# Substitutions in an antibody Fv against a DUF3227 protein

The target was a DUF3227 domain-containing protein from Candidatus Bathyarchaeota archaeon, possibly just one domain of it.

Target sequence: MGRDPFEVFWEDPGAFYRELERVFGVGAKVLIKLLVSRINSEFGLNMSSERFVELMQRGDESSVEEIRSFLTKIAESCRGKGGNI

Starting Fv: VH: DVQLQESGPSLVKPSQTLSLTCSVTGDSVSSRWWSWIRKFPGNRLEYMGYVDKKGSTFYNPSLKSRISITRDTSKNQYYLDLNSVTTEDTATYYCANLSRYYWGQGTLVTVSA VL: DIVLTQSPATLSVTPGNSVSLSCRASQSVKSFLHWYQQKSHESPRLLIKYADDLASGIPSRFRGRGRGTRFRLSINSVETEDFGMYFCQQFYSENITFGGGTKLEIK

Here is the predicted structure of the unmutated complex.
Amino acid sequence: MGRDPFEVFWEDPGAFYRELERVFGVGAKVLIKLLVSRINSEFGLNMSSERFVELMQRGDESSVEEIRSFLTKIAESCRGKGGNI
Amino acid sequence: DVQLQESGPSLVKPSQTLSLTCSVTGDSVSSRWWSWIRKFPGNRLEYMGYVDKKGSTFYNPSLKSRISITRDTSKNQYYLDLNSVTTEDTATYYCANLSRYYWGQGTLVTVSA
Amino acid sequence: DIVLTQSPATLSVTPGNSVSLSCRASQSVKSFLHWYQQKSHESPRLLIKYADDLASGIPSRFRGRGRGTRFRLSINSVETEDFGMYFCQQFYSENITFGGGTKLEIK
Repeated sequence: MGRDPFEVFWEDPGAFYRELERVFGVGAKVLIKLLVSRINSEFGLNMSSERFVELMQRGDESSVEEIRSFLTKIAESCRGKGGNI
Repeated sequence: DVQLQESGPSLVKPSQTLSLTCSVTGDSVSSRWWSWIRKFPGNRLEYMGYVDKKGSTFYNPSLKSRISITRDTSKNQYYLDLNSVTTEDTATYYCANLSRYYWGQGTLVTVSA
Repeated sequence: DIVLTQSPATLSVTPGNSVSLSCRASQSVKSFLHWYQQKSHESPRLLIKYADDLASGIPSRFRGRGRGTRFRLSINSVETEDFGMYFCQQFYSENITFGGGTKLEIK
């Protein structure tokens, strides 16, 4: 059954990270850090990649809310870019 | 907008129980975790504890035998009870949500004979 | 318990100059440290979350850095509204603790 990766990530980033870690081992951390670095560059954001991994690993309510805040900033940047067209 | 408002007595006698209410508007008490923090004269802050979404609690070990944090989701309120108070419990008491950074205005409670 | 030691206890500065405040943890808290400002008779105001993330509505003259056990808050070109108390707070452990604070006052 196809699951939207963004829905899984939004709902439970900790579970998402643990699944990546099952598949990629220590490579999961590297993959997430590269993704955060790319997002920062593309959208003009500066989330620490080390902090982002720590938030996903912790997975408590406040960590999830911080992750969602970052995702919301991305969405806002996309709407701003779209509005210029 | 989310607002937190502390209420309760401003004066409590030693050996009594200090009881405070935090009223929450603009958010649901049942959907988040909620904390109590106090500031002593001399500006020292002390974390007292929280109640989470499931109604489970954490208490600062220094207060563990004296503190109770409860909630009433139908009134959208949560509560602090601190038993057997002394003058060293004189402080400004804050209710807060520390994951969304909401703080009440604070209420000064003086413990005096 | 994780002890947060802030230094200096008091920092006197002329408006326009820059300052740096220190917070040291007794053990690693990773990036799970916040900075708050508190003025007399006000609630704490979040300045920096997760060691280095500027909170919403906070001027860019505030900057946080650090991870692990050593953290600093910098204020470039201090303004008169910046005077007051500054606290670090760790939430790495379930028993949240605060530093003893740094009072920023006019020189």

The site was a helical, highly charged patch, with target E50, E54, E61, E65 and E66 interspersed with R51, R58, L55, S62 and S63. The heavy chain (HC) lay against E61, S62 and E65, and the light chain (LC) against R51, E54, L55, R58 and E66.

Binder residues carry HC or LC and are numbered sequentially along each chain; other residues are the target's. Each step began from the incumbent, the best design so far. All structures and outcomes were computed, and none was measured.

## 1. HC R32→N and LC D53→E

HC R32 formed a salt bridge with target E65, and LC D53 formed one with R51 while lying near E66. The substitutions weakened predicted binding and gave no reliable pose. Removing the arginine's charge or lengthening an acid near E66 could have been responsible.

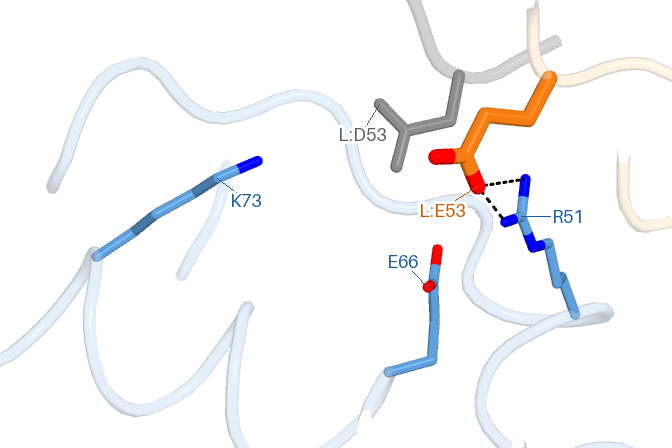
LC D53→E near target R51, E66 and K73, with the old side chain gray, the new one orange and target residues blue. Only one of the repeated predictions is pictured each time, with dashes for its possible hydrogen bonds; only those that persist from model to model count as bonds in the text.

## 2. HC W33→R and LC Y50→F

HC W33 rested on target E61. LC Y50 lay against R51, L55 and E66, with a backbone hydrogen bond to R51. The pair was predicted to enhance affinity and became the incumbent. HC R33 only grazed E61, LC F50 kept the backbone bond and contacted L55, S62 and E66, and LC D53 lost its salt bridge. Extra positive charge may have suited this acidic region, though the contacts did not clearly explain the gain.

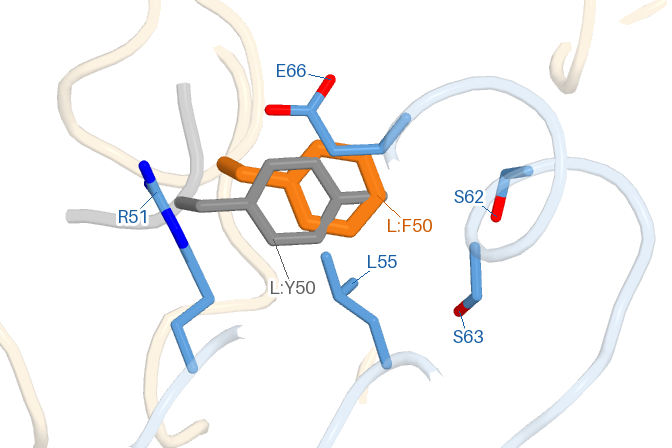
LC Y50→F with target R51, L55, S62, S63 and E66.

## 3. HC R32→K and LC K49→R

HC R32 now paired with target E61, and framework residue LC K49 with E66. With these swaps, the binder was expected to bind far less tightly, and its placement became uncertain. Both preserved charge, suggesting that reach or shape mattered at one or both positions.

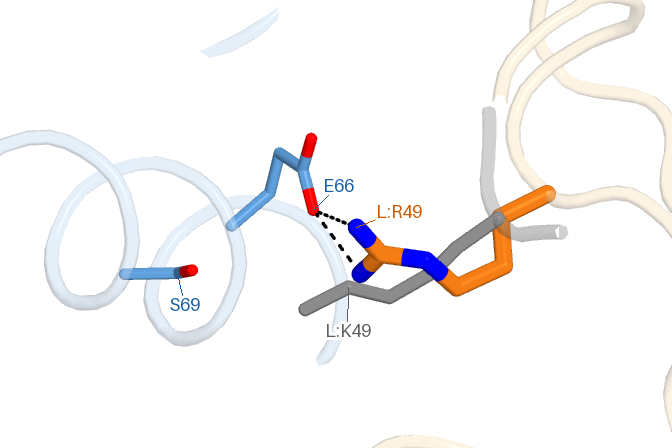
LC K49→R with target E66 and S69.

## 4. LC S31→I and LC F50→N

LC S31 brushed target R51 and E54, while LC F50 covered L55, S62 and E66. The substitutions left predicted binding about unchanged, so the incumbent stayed. LC N50 kept only the backbone bond to R51, LC I31 settled against R51 and L55, and LC K49 switched from E66 to E65. Isoleucine may have replaced some of the ring's nonpolar contact.

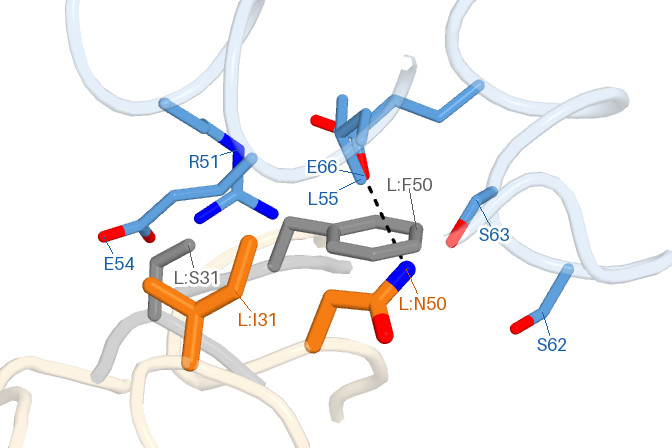
LC F50→N and LC S31→I with target R51, E54, L55, S62, S63 and E66.

## 5. LC F50→Y and LC F91→D

LC F50 still covered target L55, and LC F91 lay against R58, bonding to it through the backbone. This pair was predicted to improve affinity and was carried forward. The restored tyrosine contacted R51, L55 and E66 and hydrogen-bonded to the S62 backbone. LC D91 kept the bond to R58, HC S99 gained one to S62, and HC R32 returned to E65. The added hydrogen bonds and an acid near R58 could each have helped.

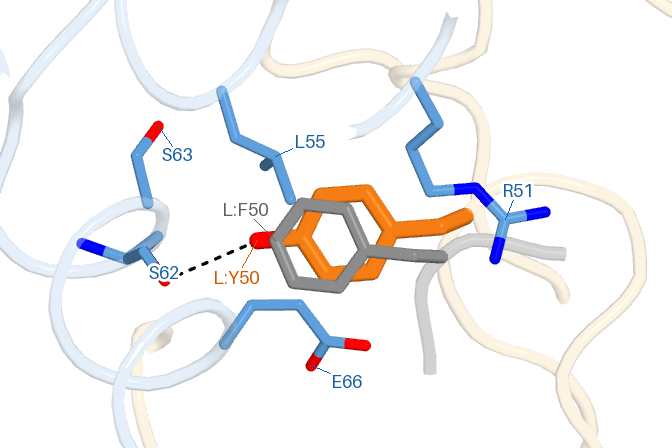
LC F50→Y with target R51, L55, S62, S63 and E66.

## 6. LC F32→W and LC D53→I

LC F32 leaned on target E54 and R58, and LC D53 sat near the like-charged E66. The variant was expected to bind much less tightly and had no dependable pose. Any relief of repulsion was apparently outweighed, perhaps because tryptophan fitted poorly or isoleucine disturbed its loop.

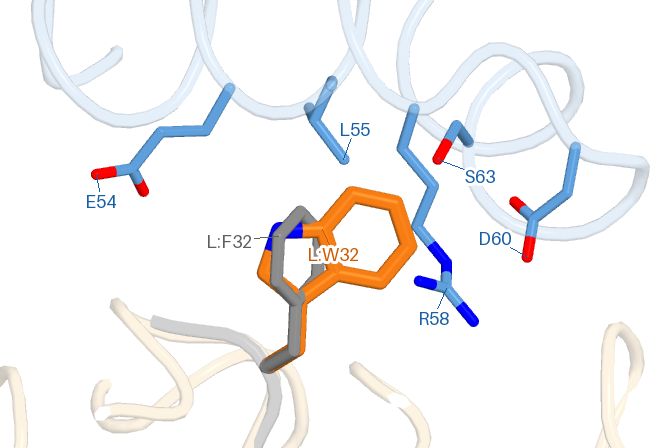
LC F32→W overlaid on the earlier pose, with target E54, L55, R58, D60 and S63.

## 7. HC L98→S and LC S93→Q

HC L98 scarcely reached target S62, and LC S93 had no lasting contact. The substitutions weakened modelled binding. HC S98 gained a hydrogen bond to E61, but HC S99 lost its hold on S62, while LC Q93 stayed off the target. The leucine may have helped position its neighbor.

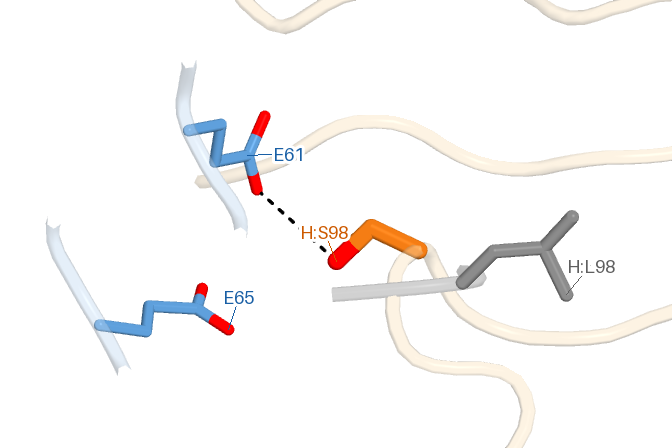
HC L98→S with target E61 and E65.

## 8. HC R32→S and LC D52→G

HC R32 formed a salt bridge with target E65, as LC D52 did with R51. Replacing them was predicted to reduce affinity. HC S32 hydrogen-bonded to E61 and LC G52 made no steady contact, probably a poor exchange for the charge pairs.

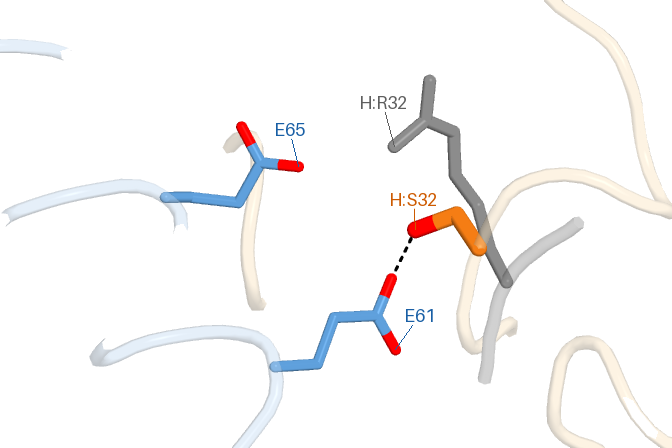
HC R32→S with target E61 and E65.

## 9. LC F32→L and LC Y50→S

LC F32 contacted target E54 and R58, while LC Y50 spanned R51, L55, S62 and E66. With both replaced, the binder was expected to bind far less tightly, and no convincing pose emerged. The smaller side chains probably left too little surface against the helices.

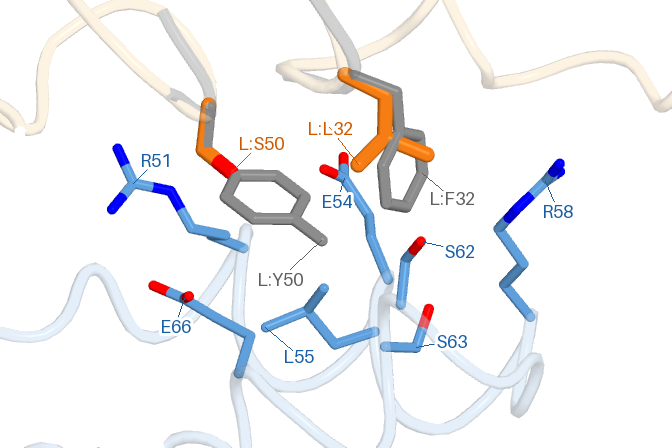
LC Y50→S and LC F32→L overlaid on the earlier pose, with target R51, E54, L55, R58, S62, S63 and E66.

## 10. LC D52→Y and LC Y92→F

LC D52 paired with target R51, and LC Y92 skimmed R58. The substitutions weakened predicted binding. LC Y52 only brushed S48 and R51, LC F92 remained peripheral, and HC S99 lost its hydrogen bond to S62. As in step 8, removing the acid facing R51 was a likely cost.

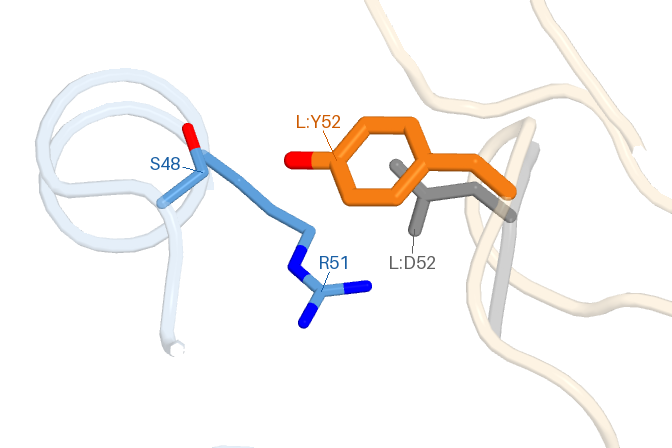
LC D52→Y with target S48 and R51.

## 11. LC K30→Y and LC Y50→N

LC K30 lay against target E54, and LC Y50 bonded to R51 and S62 while covering L55. The pair was predicted to reduce affinity sharply and could not be placed with confidence. Asparagine had been tolerated in step 4, but there it replaced phenylalanine and came with LC I31. The missing isoleucine or the loss of lysine near E54 might explain the difference.

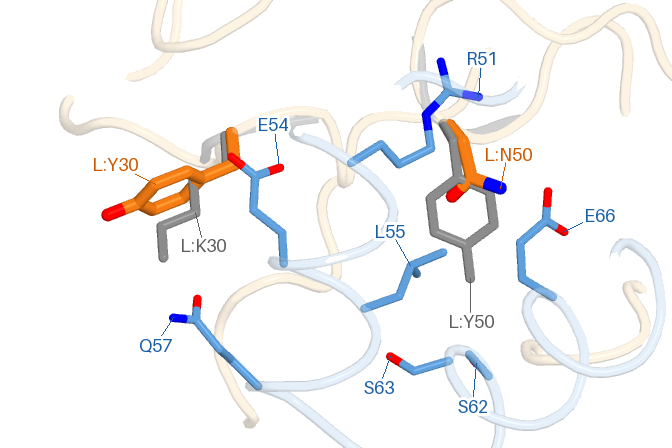
LC Y50→N and LC K30→Y overlaid on the earlier pose, with target R51, E54, L55, Q57, S62, S63 and E66.

## 12. LC K49→H and LC D91→E

LC K49 formed a salt bridge with target E66, and LC D91 a backbone bond with R58. The variant was expected to bind much less tightly. LC H49, probably uncharged, only grazed R51 and E66. LC E91 gained a salt bridge to R58 and a hydrogen bond to S62, but approached D60, and HC S99 lost its own bond to S62. The lost E66 pairing and new repulsion plausibly outweighed the gains.

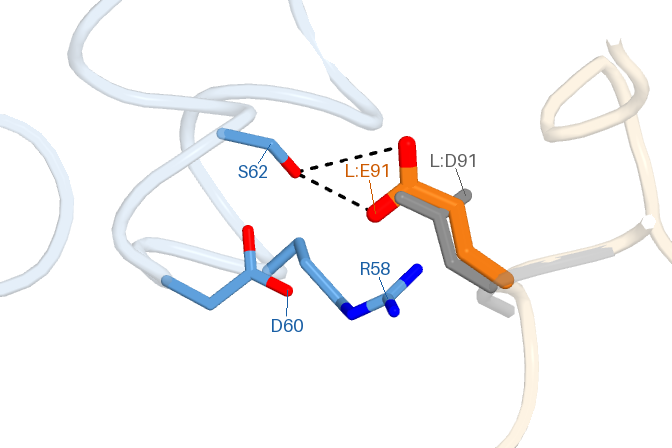
LC D91→E with target R58, D60 and S62.

## 13. LC F32→Y and LC Y50→S

LC F32 rested on target E54 and R58, and LC Y50 on R51, L55 and E66. The substitutions greatly weakened predicted binding and left the pose unresolved. A ring at LC 32 did not rescue LC S50, although its added hydroxyl may have carried a separate cost.

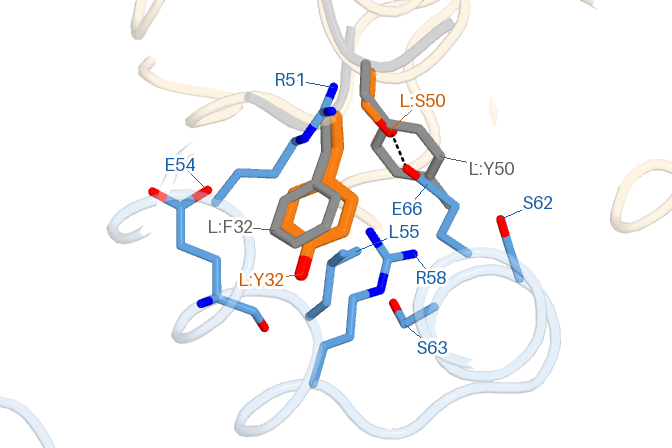
LC Y50→S and LC F32→Y with target R51, E54, L55, R58, S62, S63 and E66.

## 14. LC S31→A and LC Y92→E

LC S31 hydrogen-bonded to target E54, and LC Y92 lay at the edge of R58. The pair was predicted to enhance affinity and became the incumbent. LC A31 nestled against R51, LC R67 gained contact with E50, and LC E92 still only skimmed R58. Nonpolar contact with the R51 stem or longer-range attraction to R58 may have contributed.

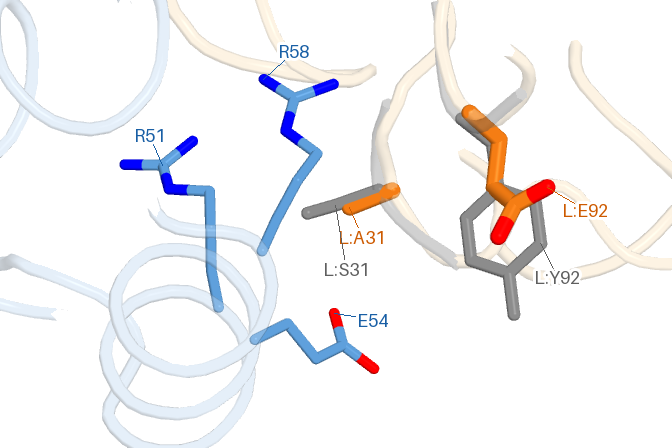
LC S31→A and LC Y92→E with target R51, E54 and R58.

## 15. HC R32→K and HC S99→L

HC R32 paired with target E65, and HC S99 now hydrogen-bonded to both E61 and S62. With these substitutions, the binder was expected to bind far less tightly. HC K32 just reached E61, and HC L99 touched E61 and S62 without bonding. HC R33 and HC N97 also lost their bonds to E61, suggesting that a shared polar network had come apart.

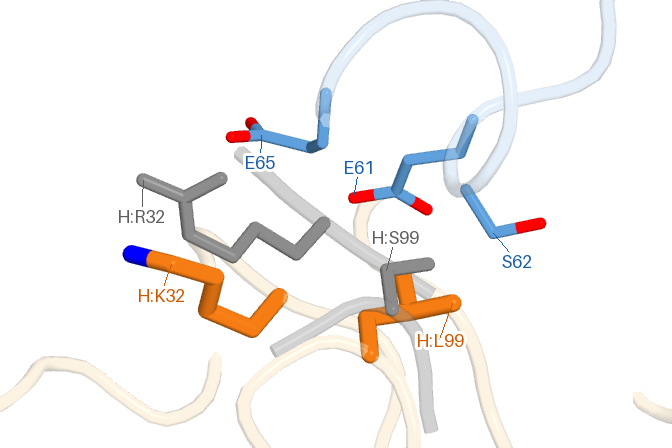
HC S99→L and HC R32→K with target E61, S62 and E65.

## 16. LC F32→E and LC E92→Y

LC F32 covered target E54, L55 and R58, while LC E92 grazed R58. The substitutions severely weakened modelled binding and gave no trustworthy pose. LC Y92 had been present in earlier incumbents, so suspicion fell mainly on LC E32, which would remove the ring and put an acid near E54.

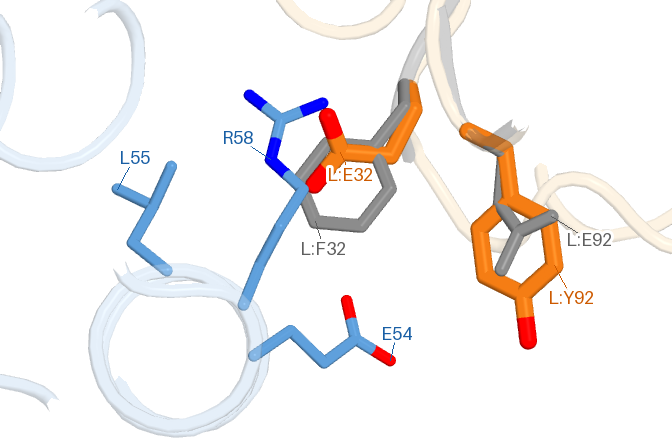
LC F32→E and LC E92→Y overlaid on the earlier pose, with target E54, L55 and R58.

## 17. HC S99→G and HC R100→I

HC S99 bonded to target E61 and S62, and HC R100 formed a salt bridge with E65. The pair was predicted to reduce affinity. HC G99 and HC I100 made only faint contacts, and the links from HC N97 to E61 and LC R67 to E50 disappeared. Losing both hydroxyl and charge probably left this loop poorly matched to a polar surface.

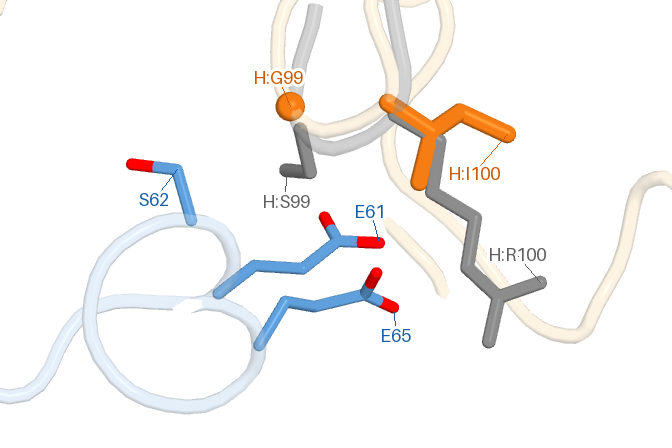
HC S99→G and HC R100→I with target E61, S62 and E65.

## 18. LC F32→Y and LC Y50→S

These repeated step 13 on the newer incumbent, where LC F32 also reached target L55 and LC Y50 also hydrogen-bonded to R58. The variant was again expected to bind far less tightly, with no reliable pose. The substitutions from step 14 apparently could not compensate for disturbing these rings.

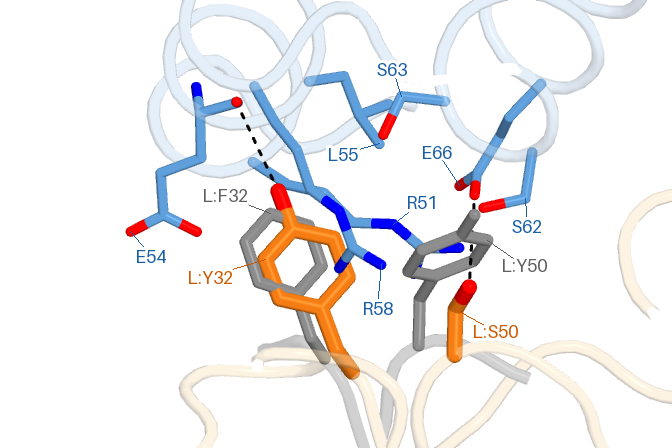
LC Y50→S and LC F32→Y with target R51, E54, L55, R58, S62, S63 and E66.

## The final design and what the target favored

The best design came from step 14 and carried HC W33→R, LC S31→A, LC F91→D and LC Y92→E. It was predicted to bind far better than the start, with moderate confidence in the modelled interface.

Final Fv: VH: DVQLQESGPSLVKPSQTLSLTCSVTGDSVSSRRWSWIRKFPGNRLEYMGYVDKKGSTFYNPSLKSRISITRDTSKNQYYLDLNSVTTEDTATYYCANLSRYYWGQGTLVTVSA VL: DIVLTQSPATLSVTPGNSVSLSCRASQSVKAFLHWYQQKSHESPRLLIKYADDLASGIPSRFRGRGRGTRFRLSINSVETEDFGMYFCQQDESENITFGGGTKLEIK

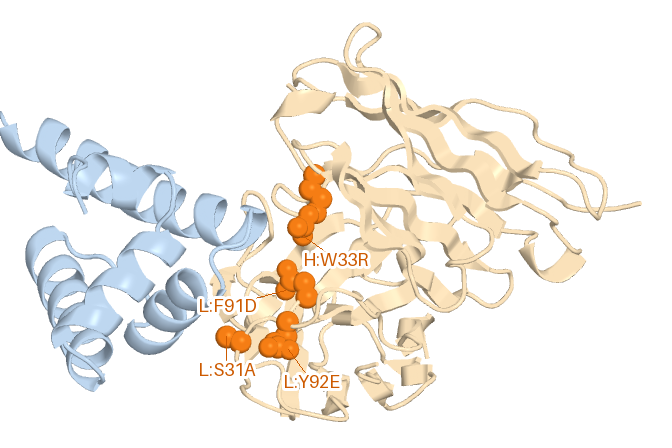
The final complex, with the target pale blue, the binder pale orange and side chains that differ from the start as orange spheres.

Because substitutions came in pairs, preferences at single positions remained inferences. The predictions favored an aromatic center, with LC F32 over target E54, L55 and R58, and LC Y50 across R51, L55, S62 and E66. Around it they favored complementary charges: HC R32 and HC R100 at E65, LC K49 at E66, LC R67 at E50 and E54, LC D52 at R51, and LC D91, which finally formed a salt bridge, at R58. Small, polar HC S99 suited E61 and S62, supported by HC R33 and HC N97, while nonpolar LC A31 suited R51.

The predictions argued against replacing LC F32, shrinking LC Y50 without making up its contacts, removing the HC S99 hydroxyl, or extending an acid toward target D60. Variants that altered HC R32, LC K49 or LC D52 all fared worse, even those that preserved charge.